A methionine at the very start of the target chain marked one edge of this site, with short helices and loops making up the rest. The target was an ImmA/IrrE family metallo-endopeptidase from Corynebacterium, possibly just one domain of it, and the binder was a nanobody, numbered sequentially along its chain. All structures and binding effects here came from computation, not measurement.

Target sequence: MTKSLHDLATLHHIHITWHTGGPKGAWLPSTRQISLRADMSDTQTLCTLAHELGHALQRHHACSDGKQERQADKWAANTLITIDEYAQAELLHDGHPGAIADELGVTRHLVEAWQSIYENQLTLRKAA

Starting nanobody: EVQLVESGGGLVQAGGSLRLSCVASGITGFDFHVAWYRQPPGNERDWVATIRGDRPIYADSVKGRFTVSRDNAKNTLYLQMNSLEPEDTATYYCWDRILKIWGQGTLVTVSS

The two are predicted to dock like this:
Amino acid sequence: MTKSLHDLATLHHIHITWHTGGPKGAWLPSTRQISLRADMSDTQTLCTLAHELGHALQRHHACSDGKQERQADKWAANTLITIDEYAQAELLHDGHPGAIADELGVTRHLVEAWQSIYENQLTLRKAA
Amino acid sequence: EVQLVESGGGLVQAGGSLRLSCVASGITGFDFHVAWYRQPPGNERDWVATIRGDRPIYADSVKGRFTVSRDNAKNTLYLQMNSLEPEDTATYYCWDRILKIWGQGTLVTVSS
Repeated sequence: MTKSLHDLATLHHIHITWHTGGPKGAWLPSTRQISLRADMSDTQTLCTLAHELGHALQRHHACSDGKQERQADKWAANTLITIDEYAQAELLHDGHPGAIADELGVTRHLVEAWQSIYENQLTLRKAA
Repeated sequence: EVQLVESGGGLVQAGGSLRLSCVASGITGFDFHVAWYRQPPGNERDWVATIRGDRPIYADSVKGRFTVSRDNAKNTLYLQMNSLEPEDTATYYCWDRILKIWGQGTLVTVSS
């Protein structure tokens, strides 16, 4: 399920480890590690790993702020969801984020993050 | 090094069929977000089909005619193209969105 994300981590010399309890994931820049909480669904694990890779590849600090969290979500959303695939899923499900998330195999949170990005792009294009 | 290599393109008459392959090397395999794109002569790249895990998704223009599939043992993505039309003439590319790599492309020419 996540082989491509593991390959990406390996190419960037990032180690993936697991933990019990606490946050879903963590990016640890001092040791170049991503830690993922055990007992998440495959979909939650996929989206959490993508989010933490977003931190790692954008060189975020260990103590991320709200901006860095939005940047990590943006990276994960753009990586796991393309406009073409989203448009097809939206047509099938009338824009409902839960149904689109099921179709695309991602979390509802990630679909909502993607939708926010798209709405901002439309707003900027109209204002130009 | 990581590479995607497409093959199977060629000249085919309208109504015919072709099977394209995309072989990955330097990675452990395709498993989530691999796609076919095509670029008609003088035009931009258009999305054709994606296989997400075991779920194919198709552009409307190819639904019912094209089938995307994956062989994980061979690290190979396939595109079976049936009922080809001249409008399908393009260079076909595979793309791994996670690793952000494109293949070199394989040319498909459909003649009337």

The first mutant swapped isoleucine 57 to valine in CDR2 and aspartate 96 to glutamate in CDR3. Ile57 had rested against target Gln88, while Asp96 hardly reached target Ser4. Carrying both, the binder formed a weaker predicted interaction than the starting design, which remained the current lead. Val57 kept its contact and Glu96 hydrogen-bonded to Ser4, but binder Thr28 and Phe32 lost packing against target Asp7 and Leu46, which may have outweighed the new bond.

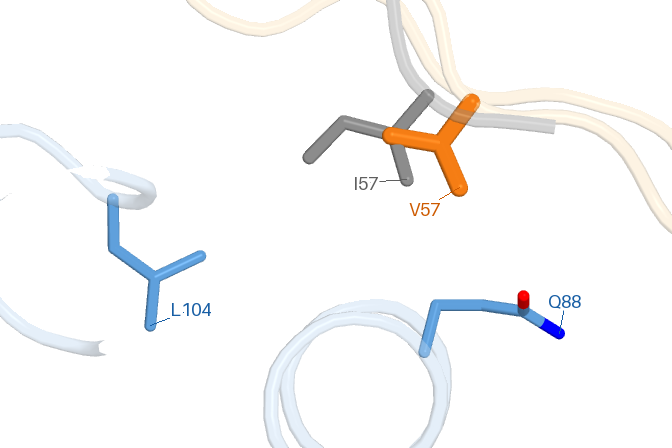
Isoleucine 57 to valine near target Gln88 and Leu104, with the old side chain gray, the new one orange and target residues blue. These views use one predicted model apiece and draw its polar contacts as dashes; the discussion ignores those that don't recur across predictions.

Next came arginine 97 to glutamine in CDR3, where the arginine had bonded to the backbone of target Thr79 and touched Thr82. Predicted binding got better, making this the current lead. Gln97 kept Thr82 and bonded to the backbone of target Asn78 instead, while binder Arg55 gained a salt bridge with target Glu103. A shorter, neutral hydrogen bond donor probably fitted this helix end more comfortably.

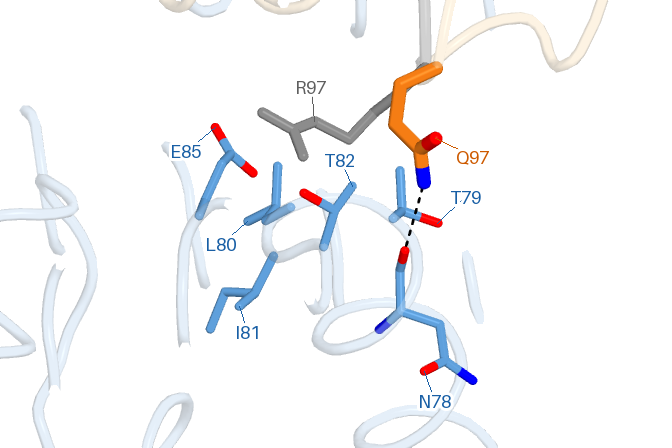
Arginine 97 to glutamine beside target Asn78, Thr79 and Thr82.

Phenylalanine 32 to valine in CDR1 was paired with leucine 99 to phenylalanine in CDR3. Phe32 had touched target Met1 and Leu80, and Leu99 target Leu8. After these swaps, the binder was expected to hold on more tightly than the current lead, and both were kept. Val32 nestled against target Thr2, Ser4 and Leu46, and Phe99 covered Asp7 as well as Leu8. Both may have improved the fit around the target's first helix, though neither could be credited alone.

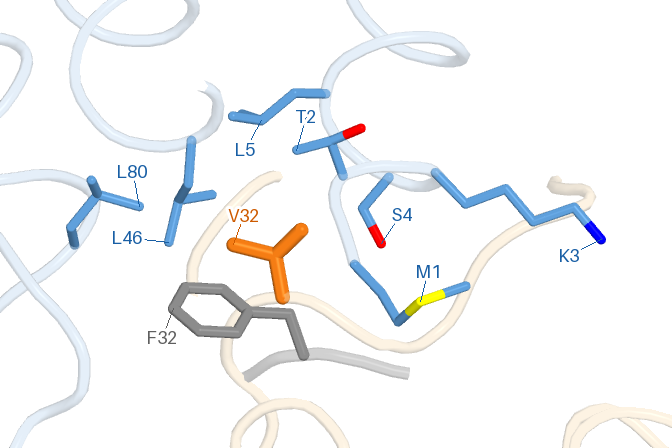
Phenylalanine 32 to valine among target Met1, Thr2, Ser4, Leu46 and Leu80.

Another pair was isoleucine 27 to proline in CDR1 and arginine 52 to alanine in CDR2. Ile27 had only grazed target Asp7, and Arg52 had bonded to the backbones of target Leu80 and Leu104. In simulations, this mutant bound far less favorably than the current lead. Pro27 touched Asp7 and Ala52 touched Leu104, but the arginine's bonds vanished, as did those from binder Thr28 and Gly29 to Asp7. Alanine has no side-chain donor and proline constrains a loop, so either could have been responsible.

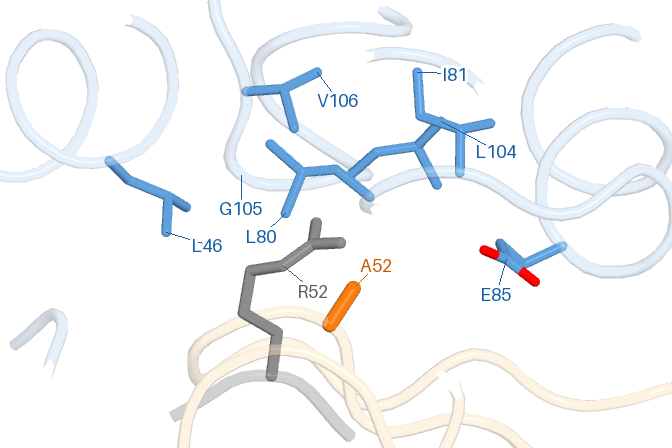
Arginine 52 to alanine near target Leu80, Glu85 and Leu104.

Isoleucine 57 to serine came with isoleucine 98 to tyrosine in CDR3. Ile57 had lain across target Glu85, Gln88 and Ala89, and Ile98 against target Ser4, Leu5 and Leu8. The predicted binding outlook was strongly negative. No reliable binding arrangement emerged, so new contacts could not be read. Serine may have offered too little nonpolar surface, or tyrosine too much bulk.

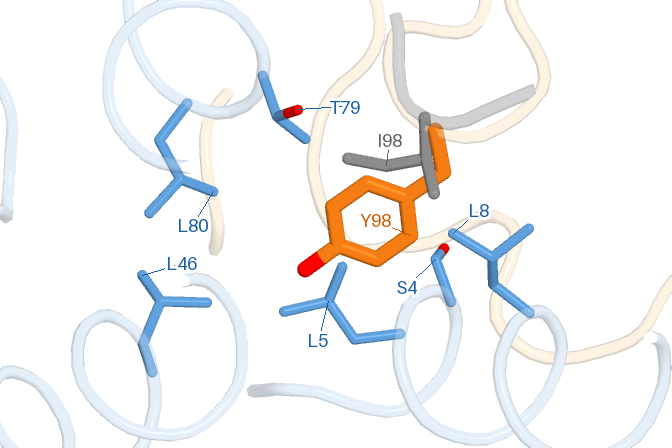
Isoleucine 98 to tyrosine, laid onto the earlier design's pose, near target Ser4, Leu5 and Leu8.

Valine 32 to threonine changed the residue touching target Thr2, Ser4 and Leu46. This binder ended up with worse predicted binding than the current lead. Thr32 bonded to the backbone of target Met1 but gave up valine's packing. The two side chains are nearly the same shape, so the spot probably preferred a methyl to a hydroxyl.

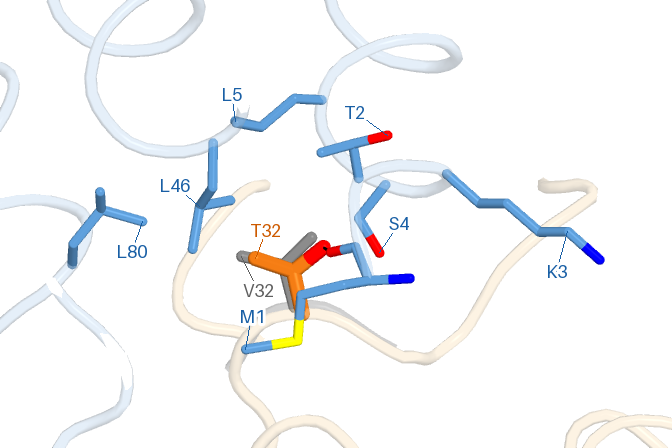
Valine 32 to threonine near target Met1, Thr2, Ser4 and Leu46.

Aspartate 31 to glutamine altered a CDR1 residue that had touched target Met1 and Lys3 and hydrogen-bonded to Lys3 and Ser4. Carrying it, the binder formed a weaker modelled interaction than the current lead. Gln31 made no lasting contact. A short, negatively charged side chain is well suited to capping the exposed backbone NH groups at the start of a helix, and glutamine likely could not take over that job.

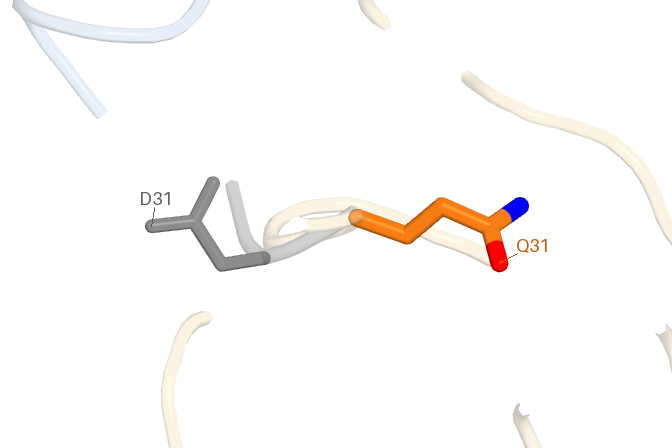
Aspartate 31 to glutamine, with the old binder laid onto the new pose and no target residue close enough to draw.

Then came histidine 33 to threonine in CDR1, where the histidine had touched and bonded to target Glu85. Predicted binding got better, and this became the current lead. Thr33 sat against target Leu80 and bonded to its backbone, while binder Arg52 gained contact with target Leu46 and Val106, and binder Ile98 with target Thr79. The smaller residue may have let its neighbors settle closer.

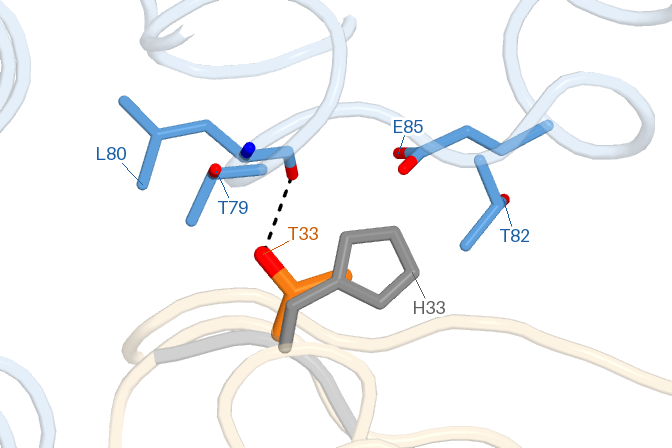
Histidine 33 to threonine near target Leu80 and Glu85.

Glutamine 97 to tryptophan replaced the residue that bonded to target Asn78 and touched Thr82. After this swap, the binder was predicted to hold on far more loosely than the current lead. Trp97 kept both contacts and added target Thr79, but binder Thr33, Arg52 and Ile57 each lost some packing. The large ring perhaps gained locally by unseating the rest of the interface.

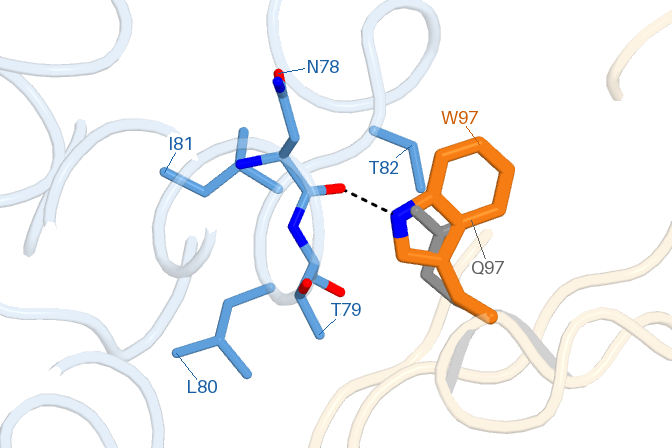
Glutamine 97 to tryptophan beside target Asn78, Thr79 and Thr82.

Glycine 29 to serine was combined with threonine 33 to glutamine, both in CDR1. Gly29 had bonded through its backbone to target Ser4 and Asp7, and Thr33 to target Leu80. In simulations, this mutant bound much less favorably than the current lead. Ser29 merely touched target Lys3, and Gln33 only brushed Met1, Leu80 and Ile81. Both positions lost their hydrogen bonds, so either might explain the drop.

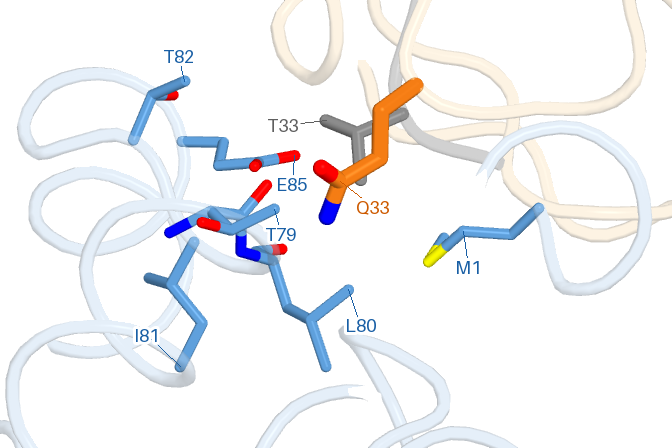
Threonine 33 to glutamine near target Met1, Leu80 and Ile81.

Glycine 29 to serine was also tried with threonine 33 to histidine, putting the same bonds at stake. The predicted outlook was strongly negative. Ser29 kept the bond to target Ser4 but not Asp7. His33 returned to target Glu85, and binder Arg52 lost target Leu46 and Val106. That undid part of the earlier gain, although the serine may have contributed too.

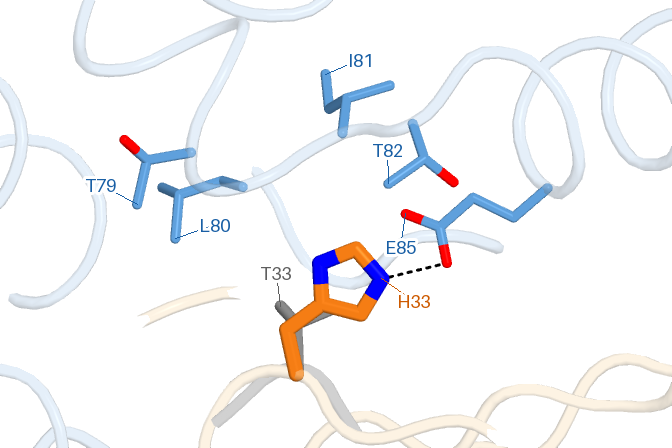
Threonine 33 to histidine near target Leu80, Ile81, Thr82 and Glu85.

Isoleucine 27 to leucine changed a residue that scarcely met target Asp7. The binder ended up binding about as well as before in the prediction, and the current lead stayed. Leu27 leaned on Asp7, but a nonpolar touch on a charged side chain probably offered little.

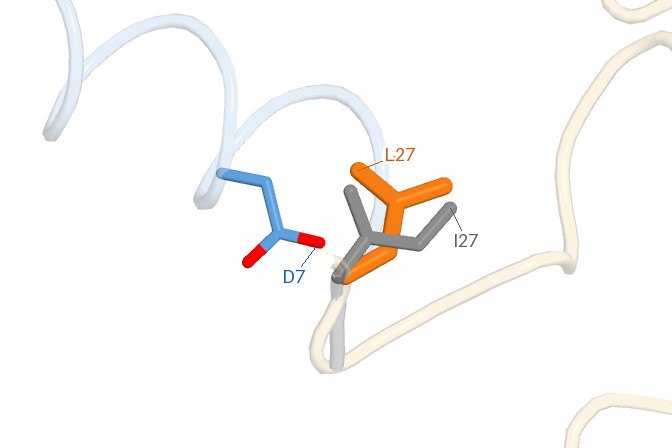
Isoleucine 27 to leucine beside target Asp7.

Threonine 33 to valine altered the residue that both touched and bonded to target Leu80. Carrying it, the binder formed a much weaker predicted interaction than the current lead. Val33 kept the touch but lost the bond, and binder Ile98 lost target Thr79. With shape nearly unchanged, the hydroxyl looked important, the reverse of the preference at position 32.

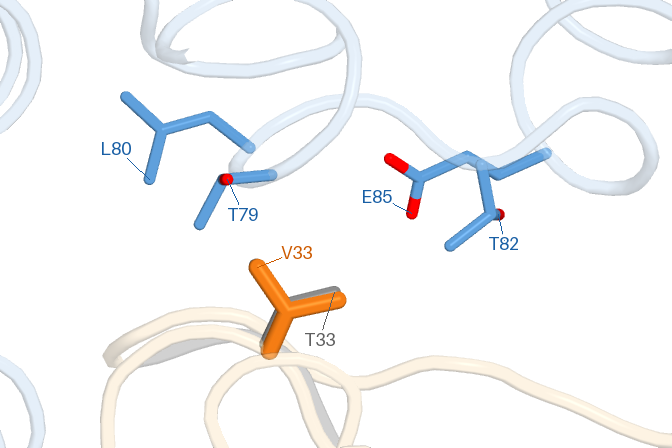
Threonine 33 to valine near target Thr79 and Leu80.

Glycine 29 to isoleucine was made alone, where the backbone had bonded to target Ser4 and Asp7. Predicted binding got far worse than the current lead's. Ile29 found no stable contact, and binder Asp31 and Val32 lost some of theirs. The loop probably needed glycine's small size or flexibility to lie against the helix.

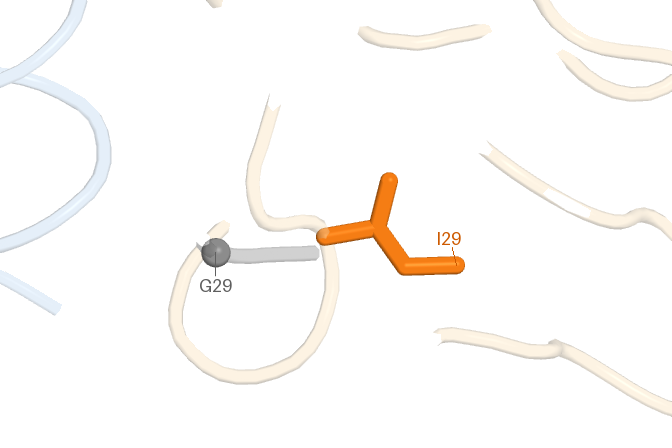
Glycine 29 to isoleucine, with the old binder laid onto the new pose and no target residue close enough to draw.

Aspartate 31 to asparagine came with arginine 55 to leucine in CDR2. Asp31 had bonded along target Met1 through Ser4, while Arg55 had bonded to the backbone of target Asp102 and touched Gly105. After these swaps, the binder was expected to hold on more loosely than the current lead. Both new residues barely reached the target, and binder Thr28 lost its bonds to target Asp7. This fitted a need for charge at position 31, though the leucine could also have been the cause.

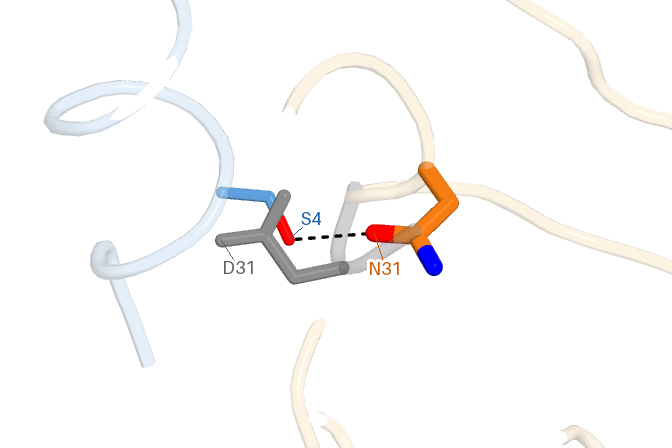
Aspartate 31 to asparagine near target Ser4, with the old binder laid onto the new pose.

Arginine 55 to proline changed that same partner of target Asp102 and Gly105. In simulations, this mutant bound far less favorably than the current lead. Pro55 had no sustained contact, and binder Arg52 and Ile57 lost target Leu46 and Ala89, respectively. Proline cannot donate a hydrogen bond and may also have distorted CDR2.

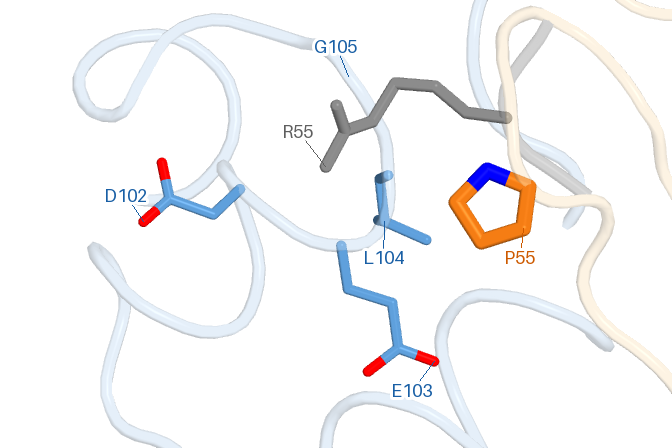
Arginine 55 to proline near target Asp102, Glu103, Leu104 and Gly105.

The best design overall carried phenylalanine 32 to valine, histidine 33 to threonine, arginine 97 to glutamine and leucine 99 to phenylalanine. Its predicted binding was far better than the starting design's, with a confidently modelled interface.

Final nanobody: EVQLVESGGGLVQAGGSLRLSCVASGITGFDVTVAWYRQPPGNERDWVATIRGDRPIYADSVKGRFTVSRDNAKNTLYLQMNSLEPEDTATYYCWDQIFKIWGQGTLVTVSS

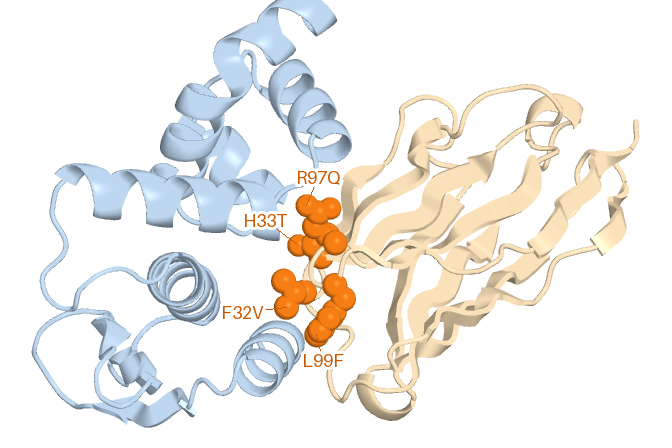
The final complex, with the target pale blue, the binder pale orange and the side chains that differ from the start as orange spheres.

Overall, the predictions favored binders that satisfied this target's exposed backbone. At the start of its first helix, that meant binder Gly29 and Asp31, followed by a small nonpolar Val32. Around target Asn78 and Leu80, it meant modestly sized polar donors, Gln97 and Thr33. Binder Arg52 and Arg55 reached the backbone near target Asp102 and Leu104, with Arg52 also pairing with Glu85. Binder Ile57, Ile98 and Phe99 supplied nonpolar cover for the helices, although these three and Arg52 were only changed in pairs.

The predictions disfavored replacing Gly29 or Asp31, a hydroxyl at 32, losing the hydroxyl at 33, tryptophan at 97 and proline at 55. A new local contact was a poor bargain when it loosened the neighboring ones.